The target was a DUF6878 family protein from Burkholderia thailandensis.

Target sequence: MTPGPVAAARSPKSDPILEHNRSVLLEALRQAGACRALISYSGYGDSGNENEVHVFDGEGQDIPAHADVTVAEPSATFVDGRWDRRQVEASMPLRDALSDFADRAVDLHHAGYENNEGGEGEVILDCAANSVRIEHRDFYVESYSTETEL

Starting minibinder sequence: RRRRKLLRFRLRKEVMLEYARERGFDGFEAYKEARKAAGVSEEEIAEEVQADLDLRIIAAELQAELNQ

Predicted starting complex, target first:
């Protein structure tokens, strides 16, 4: 006798490309001998810096991780006055795929962070925990007024 | 890669404003607050905007290739 499903499957509310690439990248990191990847991003003045990608082994050493990986990307063709959208696979260096993944994740969760005072953060892929998270910081300015009569 | 990131920042503002105006709002924050009051999550709103942004980035990259 087999019991029926215990819990309903969660509706995906995430981006399909991000969801797919999450799994692919965690596995590619494991195969490269990594336990964790950290992608640092930052932006200010409606602009952004190039991401810094670090791939660590289980001893905390930053490793080269030269492997290529096949990931999903959005694609479209313009046919008869309409965009025909699809998802395609692209092969690229693992570090480039990690950087692209971080940018898309940040676009979905912290769009506009580069405006005004800007912000920064890290996207962390943890192979042992099978988890991916964003640690994000928005910057702001406070001021205090004083008056001195001469 | 750097080029694509900068293009995304530039185009995102335009997409978000256009998205709001097409739906009768003066800006994206007003649109977002109305959608949230109707029970739509920020994640769902971001997914809608991302689809338009993906298309505009693809179109801009294709145009840049044609200009090379």
């Amino acid at each position: 006798m087999t019991p029926g499903p215990v819990a309903a499957a969660r509706s995906p509310k995430s981006d399909p490309i991000l969801e797919h690439n999450r799994s692919v990248l965690l596995e590619a990191l494991r195969q490269a001998g990594a336990c964790r990847a950290l992608i640092s991003y930052s932006g200010y003045g409606d602009s952004g810096n190039e991401n810094e990608v670090h791939v660590f082994d289980g001893e905390g050493q930053d490793i080269p991780a030269h492997a290529d990986v096949t990931v999903a990307e959005p694609s479209a063709t313009f046919v008869d006055g309409r965009w025909d959208r699809r998802q395609v696979e692209a092969s690229m260096p693992l570090r480039d795929a990690l950087s692209d993944f971080a940018d898309r994740a940040v676009d979905l969760h912290h769009a506009g962070y580069e405006n005004n005072e800007g912000g920064e953060g890290e996207v962390i892929l943890d192979c042992a925990a099978n988890s991916v998270r964003i640690e994000h910081r928005d910057f702001y300015v406070e001021s205090y007024s004083t008056e001195t009569e001469l | 890669r750097r080029r694509r990131k900068l293009l995304r920042f530039r185009l995102r503002k335009e997409v978000m404003l256009e998205y709001a105006r097409e739906r009768g709002f003066d800006g994206f924050e007003a649109y977002k607050e109305a959608r949230k009051a109707a029970g739509v999550s920020e994640e769902e709103i971001a997914e809608e905007v991302q689809a338009d942004l993906d298309l505009r980035i693809i179109a801009a990259e294709l145009q840049a290739e044609l200009n090379q």

All structures and binding changes described here are computational predictions, not experimental observations.

## Variant 1: R12E+L55W

R12E+L55W was predicted to weaken binding greatly relative to the starting design, the initial reference. In binder helix 1, Arg12 had formed salt bridges with target Asp107 and Glu114, while Leu55 in helix 3 had rested against target Trp83 and Arg85. The variant could not be placed reliably, so charge repulsion and crowding were only possible explanations.

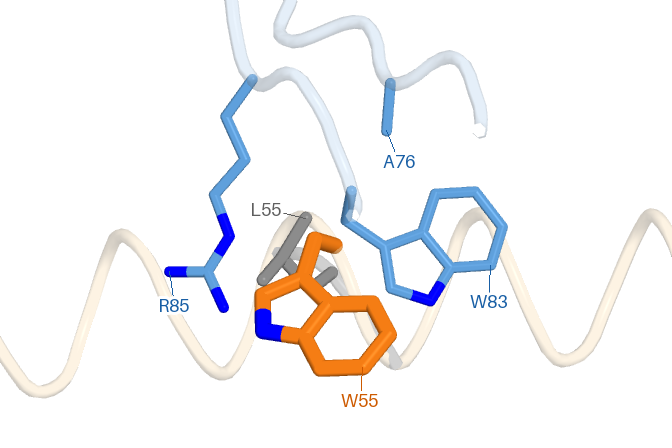
L55W is shown with the old side chain in gray, the new one in orange, and target Ala76, Trp83 and Arg85 in blue. Dashes in these pictures mark polar contacts in a single prediction; the text counts only contacts that most of the models share.

## Variant 2: R1K+L53K

R1K+L53K was predicted to be strongly deleterious. The binder's N-terminal Arg1 had paired with target Asp100 and touched Asp96, whereas Leu53 in helix 3 had only grazed target Asp107. No dependable binding geometry emerged, leaving the large loss unexplained.

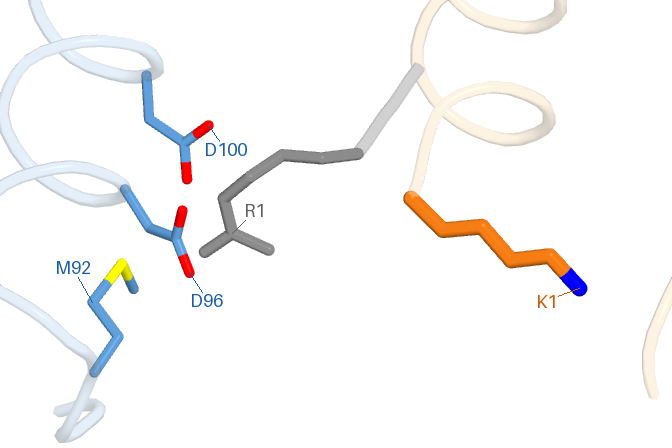
R1K is shown beside target Met92, Asp96 and Asp100.

## Variant 3: R1Y+K5S

With R1Y+K5S, the modelled interaction got weaker. Binder Lys5 had hydrogen-bonded to target Asn51 and the Asn49 backbone and formed a salt bridge with Asp103. Removing positive charges facing target Asp100 and Asp103 was a plausible cause, although the variant's placement was uncertain.

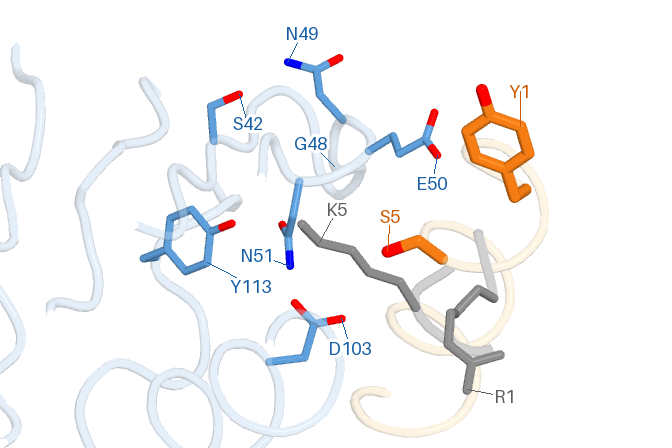
R1Y+K5S is overlaid on the reference pose, near target residues including Asn49, Asn51 and Asp103.

## Variant 4: L6N+K13R

L6N+K13R, in helix 1, was predicted to strengthen binding and became the reference. Where binder Leu6 had made little contact, Asn6 hydrogen-bonded to target Ser47 and the Gly48 backbone, and binder Arg2 and Lys5 also engaged Gly48. Arg13 lost the salt bridge that Lys13 had made with target Asp46. The contacts suggested that an amide suited this polar stretch, but neither mutation was tested alone.

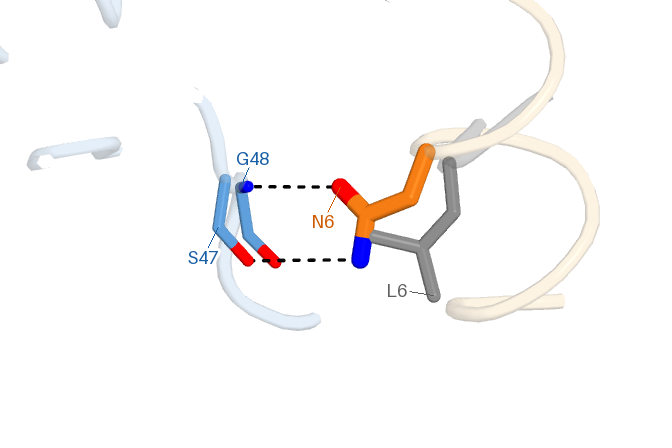
L6N is shown with target Ser47 and Gly48.

## Variant 5: N6S+R8Y

N6S+R8Y was predicted to weaken binding sharply. Tyrosine removed the charge with which binder Arg8 had paired with target Asp107, and serine may have been too short to keep Asn6's hydrogen bonds. The modelled complex was too uncertain to confirm either explanation.

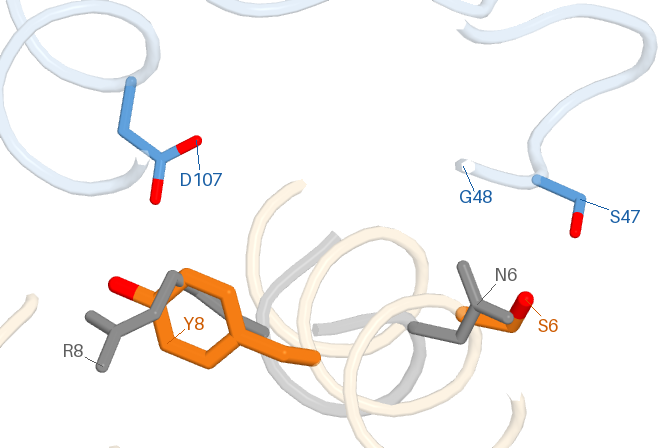
N6S+R8Y is overlaid on the reference pose beside target Ser47, Gly48 and Asp107.

## Variant 6: R12A

R12A was predicted to be deleterious. Binder Arg12 had lain against target Asp107 and Ala111, whereas alanine made no lasting contact. Hydrogen bonds from binder Arg2 and Asn6 and a salt bridge from binder Asp52 also disappeared. This acidic patch appeared to favor a long, positive side chain.

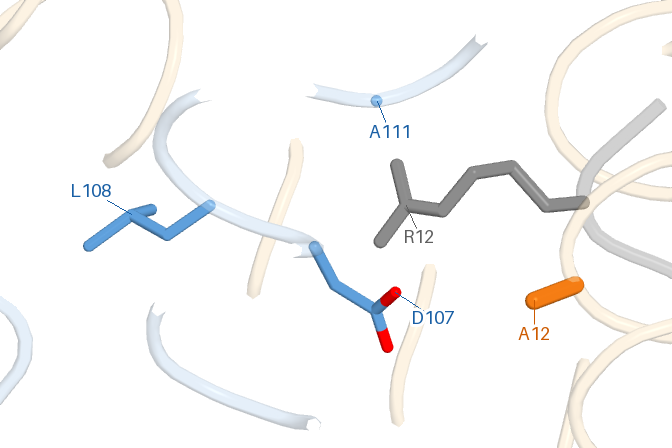
R12A is shown with target Asp107, Leu108 and Ala111.

## Variant 7: E47Q+A51S

The modelled interaction got stronger with E47Q+A51S, and both helix 3 mutations were carried forward. Binder Glu47 had hydrogen-bonded to the backbone of target Ser14 and Asp15; Gln47 bonded to and leaned on Asp15, perhaps helped by losing a like charge. Binder Ser51 kept alanine's backbone hydrogen bond to target Arg85 and added a bond through its hydroxyl. Either mutation could have contributed.

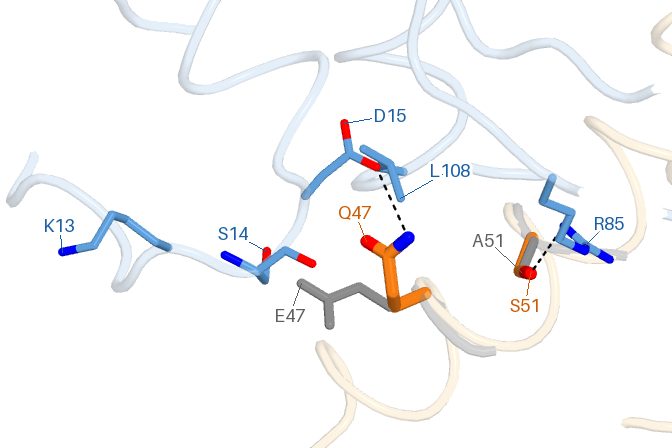
E47Q+A51S is shown with target residues including Ser14, Asp15 and Arg85.

## Variant 8: D52S

D52S was predicted to be neutral and was not retained. In the reference, binder Asp52 only brushed target Arg85, and serine made no persistent contact, consistent with a peripheral role for this helix 3 position.

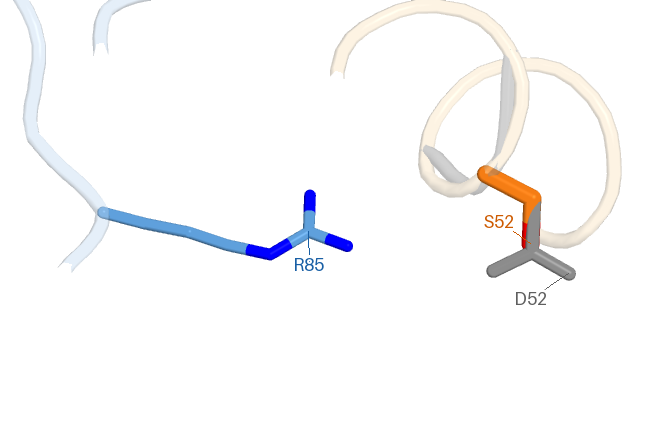
D52S is shown beside target Arg85.

## Variant 9: F9H

F9H was predicted to weaken binding. Binder Phe9 had nestled against target Ser47, Gly48, Tyr113 and Glu114. Histidine gained a hydrogen bond to Glu114 but lost the packing against Gly48 and Tyr113. Coverage by the larger, nonpolar ring apparently mattered more than the added bond.

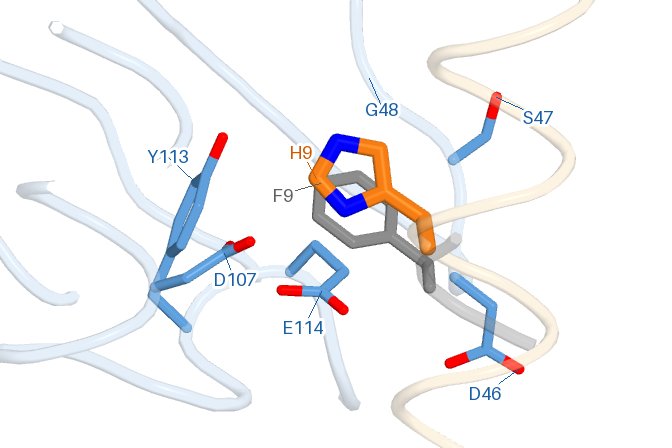
F9H is shown among target residues including Ser47, Gly48, Tyr113 and Glu114.

## Variant 10: K5M+R12I

With K5M+R12I, the modelled interaction got much weaker. Binder Met5 lay against target Glu50, giving up lysine's bonds to Asn49, Asn51 and Asp103. Binder Ile12 scarcely reached target Asp107, arginine's former salt-bridge partner. Hydrophobic side chains seemed poor substitutes for cations on this acidic surface.

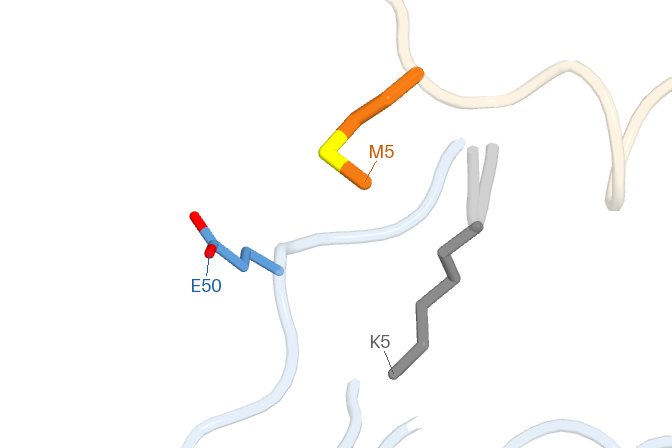
K5M is shown near target Glu50, with the reference binder overlaid on the new pose.

## Variant 11: N6L+R8K

N6L+R8K was predicted to be deleterious. Restoring binder Leu6 removed the hydrogen bonds to target Ser47 and Gly48, while binder Lys8 kept the salt bridge to target Asp107 but not that to Asp103. This fitted a useful role for Asn6 without isolating it.

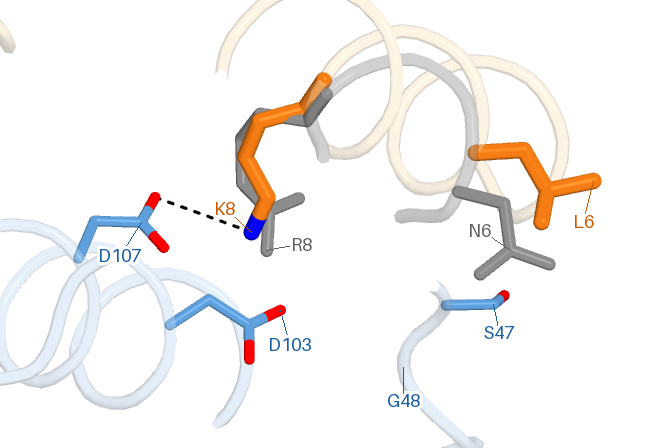
N6L+R8K is shown with target Ser47, Gly48, Asp103 and Asp107.

## Variant 12: F9V+Q50R

F9V+Q50R was predicted to weaken binding substantially. Of the target residues that phenylalanine had covered, binder Val9 retained only Glu114. Binder Gln50 had rested on target Arg104 and Leu108; Arg50 instead paired with target Asp15 and brought a like charge near Arg104, while binder Gln47 lost its hold on Asp15. Both reduced packing and repulsion may have contributed.

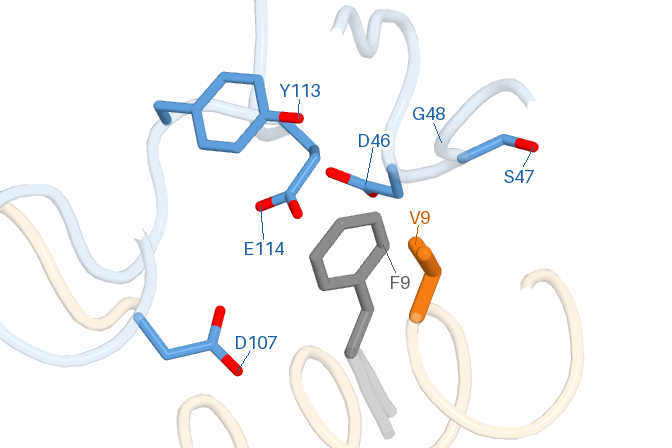
F9V is shown with target residues including Ser47, Gly48, Tyr113 and Glu114.

## Variant 13: L55F+I58V

The modelled interaction got weaker with L55F+I58V. Binder Phe55 added target Ala76 to leucine's contacts with Trp83 and Arg85, and binder Val58 touched target Pro74 as well as Ser75 and Ala76. Binder Ala59 lost contact with target Trp83, but the contacts did not clearly explain the outcome.

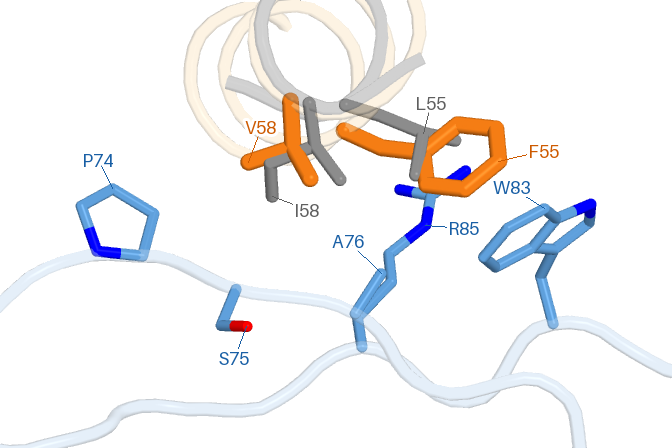
L55F+I58V is shown against target Pro74, Ser75, Ala76, Trp83 and Arg85.

## Variant 14: R23A

R23A, in helix 1, was predicted to be beneficial and gave the new reference. Binder Arg23 had made no stable target contact, and alanine only skimmed target Pro3 and Gly4. Such marginal contacts did not account for the gain.

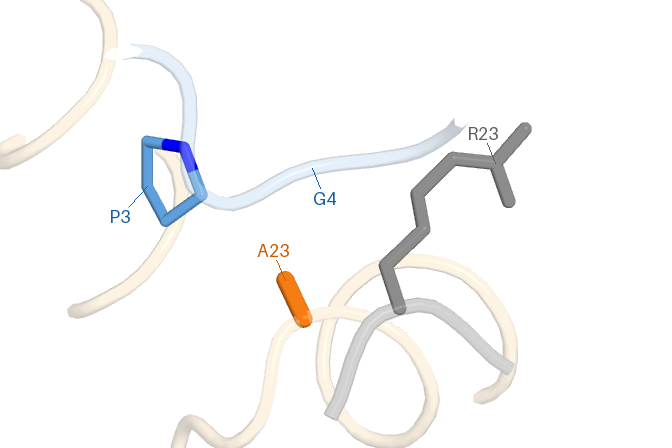
R23A is shown near target Pro3 and Gly4.

## Variant 15: K5H+A23L

K5H+A23L was predicted to weaken binding. Binder His5 hydrogen-bonded to target Asp103 and the Asn49 backbone but lacked lysine's salt bridge and its bond to Asn51. Binder Leu23 made no sustained contact. Binder Asn6 lost its hydrogen bonds and Arg8 its pairing with target Asp103, and new salt bridges from binder Arg2 and Arg4 apparently did not compensate.

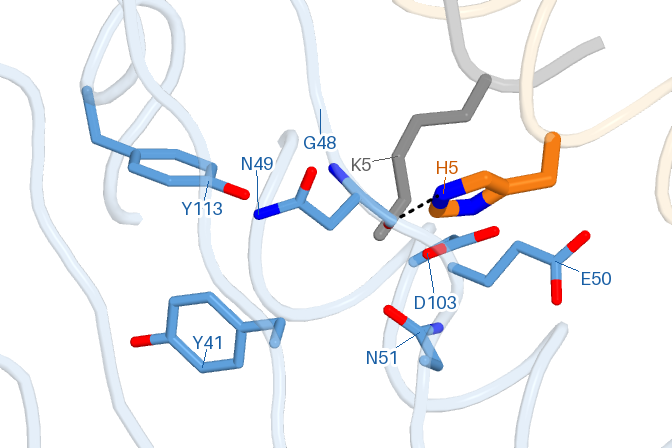
K5H is shown among target residues including Asn49, Asn51 and Asp103.

## Variant 16: R2L+R8K

R2L+R8K was predicted to be neutral, leaving the reference unchanged. Binder Leu2 traded a hydrogen bond to the target Gly48 backbone for packing against Asn49, and binder Lys8 again paired only with target Asp107. Lysine thus seemed tolerable here, pointing toward N6L as the costlier mutation in variant 11.

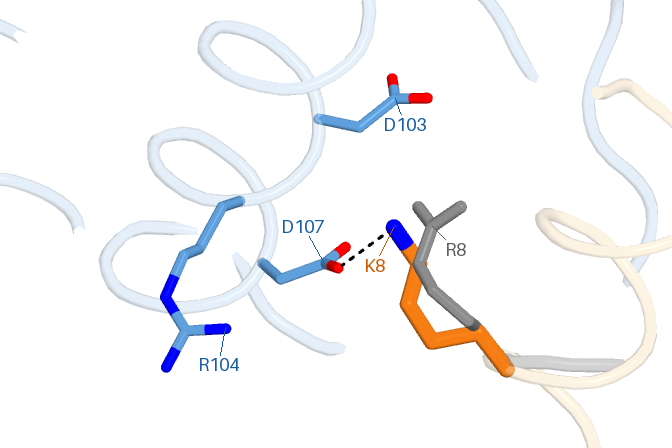
R8K is shown with target Asp103, Arg104 and Asp107.

## Variant 17: I58S

I58S was predicted to be deleterious. Binder Ile58 had spanned target Pro74, Ser75 and Ala76, whereas serine touched only Ala76 and hydrogen-bonded to its backbone. As with F9H, a new polar bond did not appear to replace broader nonpolar packing.

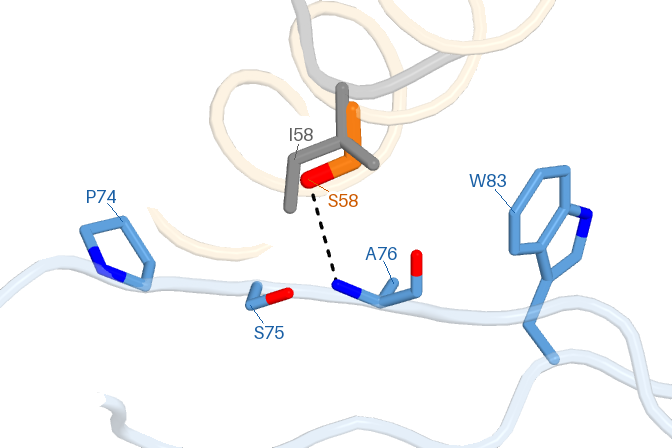
I58S is shown beside target Pro74, Ser75, Ala76 and Trp83.

## Variant 18: I45V+Q47L

I45V+Q47L left the modelled interaction essentially unchanged and was not retained. Binder position 45 had no consistent target contact with either side chain. Binder Leu47 gave up the hydrogen bond to target Asp15 but lay along Pro12 through Asp15 and Leu108, and binder Glu44 gained a salt bridge to target Lys13. Gains and losses may have cancelled.

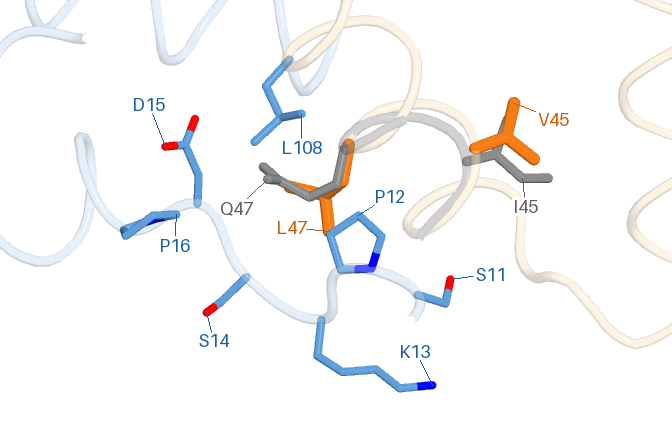
I45V+Q47L is shown with target Ser11 through Pro16 and Leu108.

## Final design and target preferences

The best design carried L6N+K13R+R23A+E47Q+A51S and was predicted to bind much more strongly than the starting design, with a confidently modelled interface.

Final sequence: RRRRKNLRFRLRREVMLEYAREAGFDGFEAYKEARKAAGVSEEEIAQEVQSDLDLRIIAAELQAELNQ

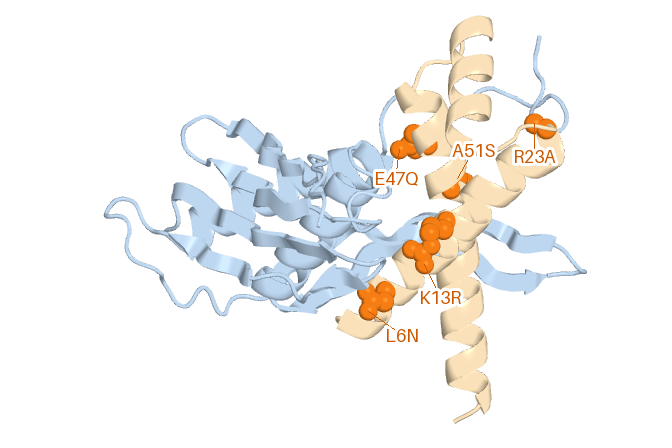
The final complex is shown with the target in pale blue, the binder in pale orange, and side chains that differ from the start as orange spheres.

At the binder's N terminus and along helix 1, the predictions favored long, positive side chains at positions 1, 5, 8 and 12, facing target Asp100, Asp103 and Asp107, although only Arg12 was tested alone. They also favored a hydrogen-bonding asparagine at position 6 beside target Ser47 and Gly48, and phenylalanine at position 9 covering those residues, Tyr113 and Glu114.

On helix 3, the favored arrangement combined uncharged polar residues, Gln47 and Ser51 against target Asp15 and Arg85, with aliphatic packing by Leu55 on target Trp83 and Ile58 on target Pro74 through Ala76. Leucine also appeared acceptable at position 47. Binder Gln50 and Asp54 met target Arg104, and binder Ala59 and Leu62 met target Trp83, though their individual contributions were untested. Alanine was preferred at binder position 23 for unclear reasons.

The predictions argued against removing or reversing the positive charges facing the acidic patch, and against trading packing at positions 9 and 58 for hydrogen bonds. Less directly, paired mutations cautioned against aromatic residues at position 55 and a positive charge at position 50.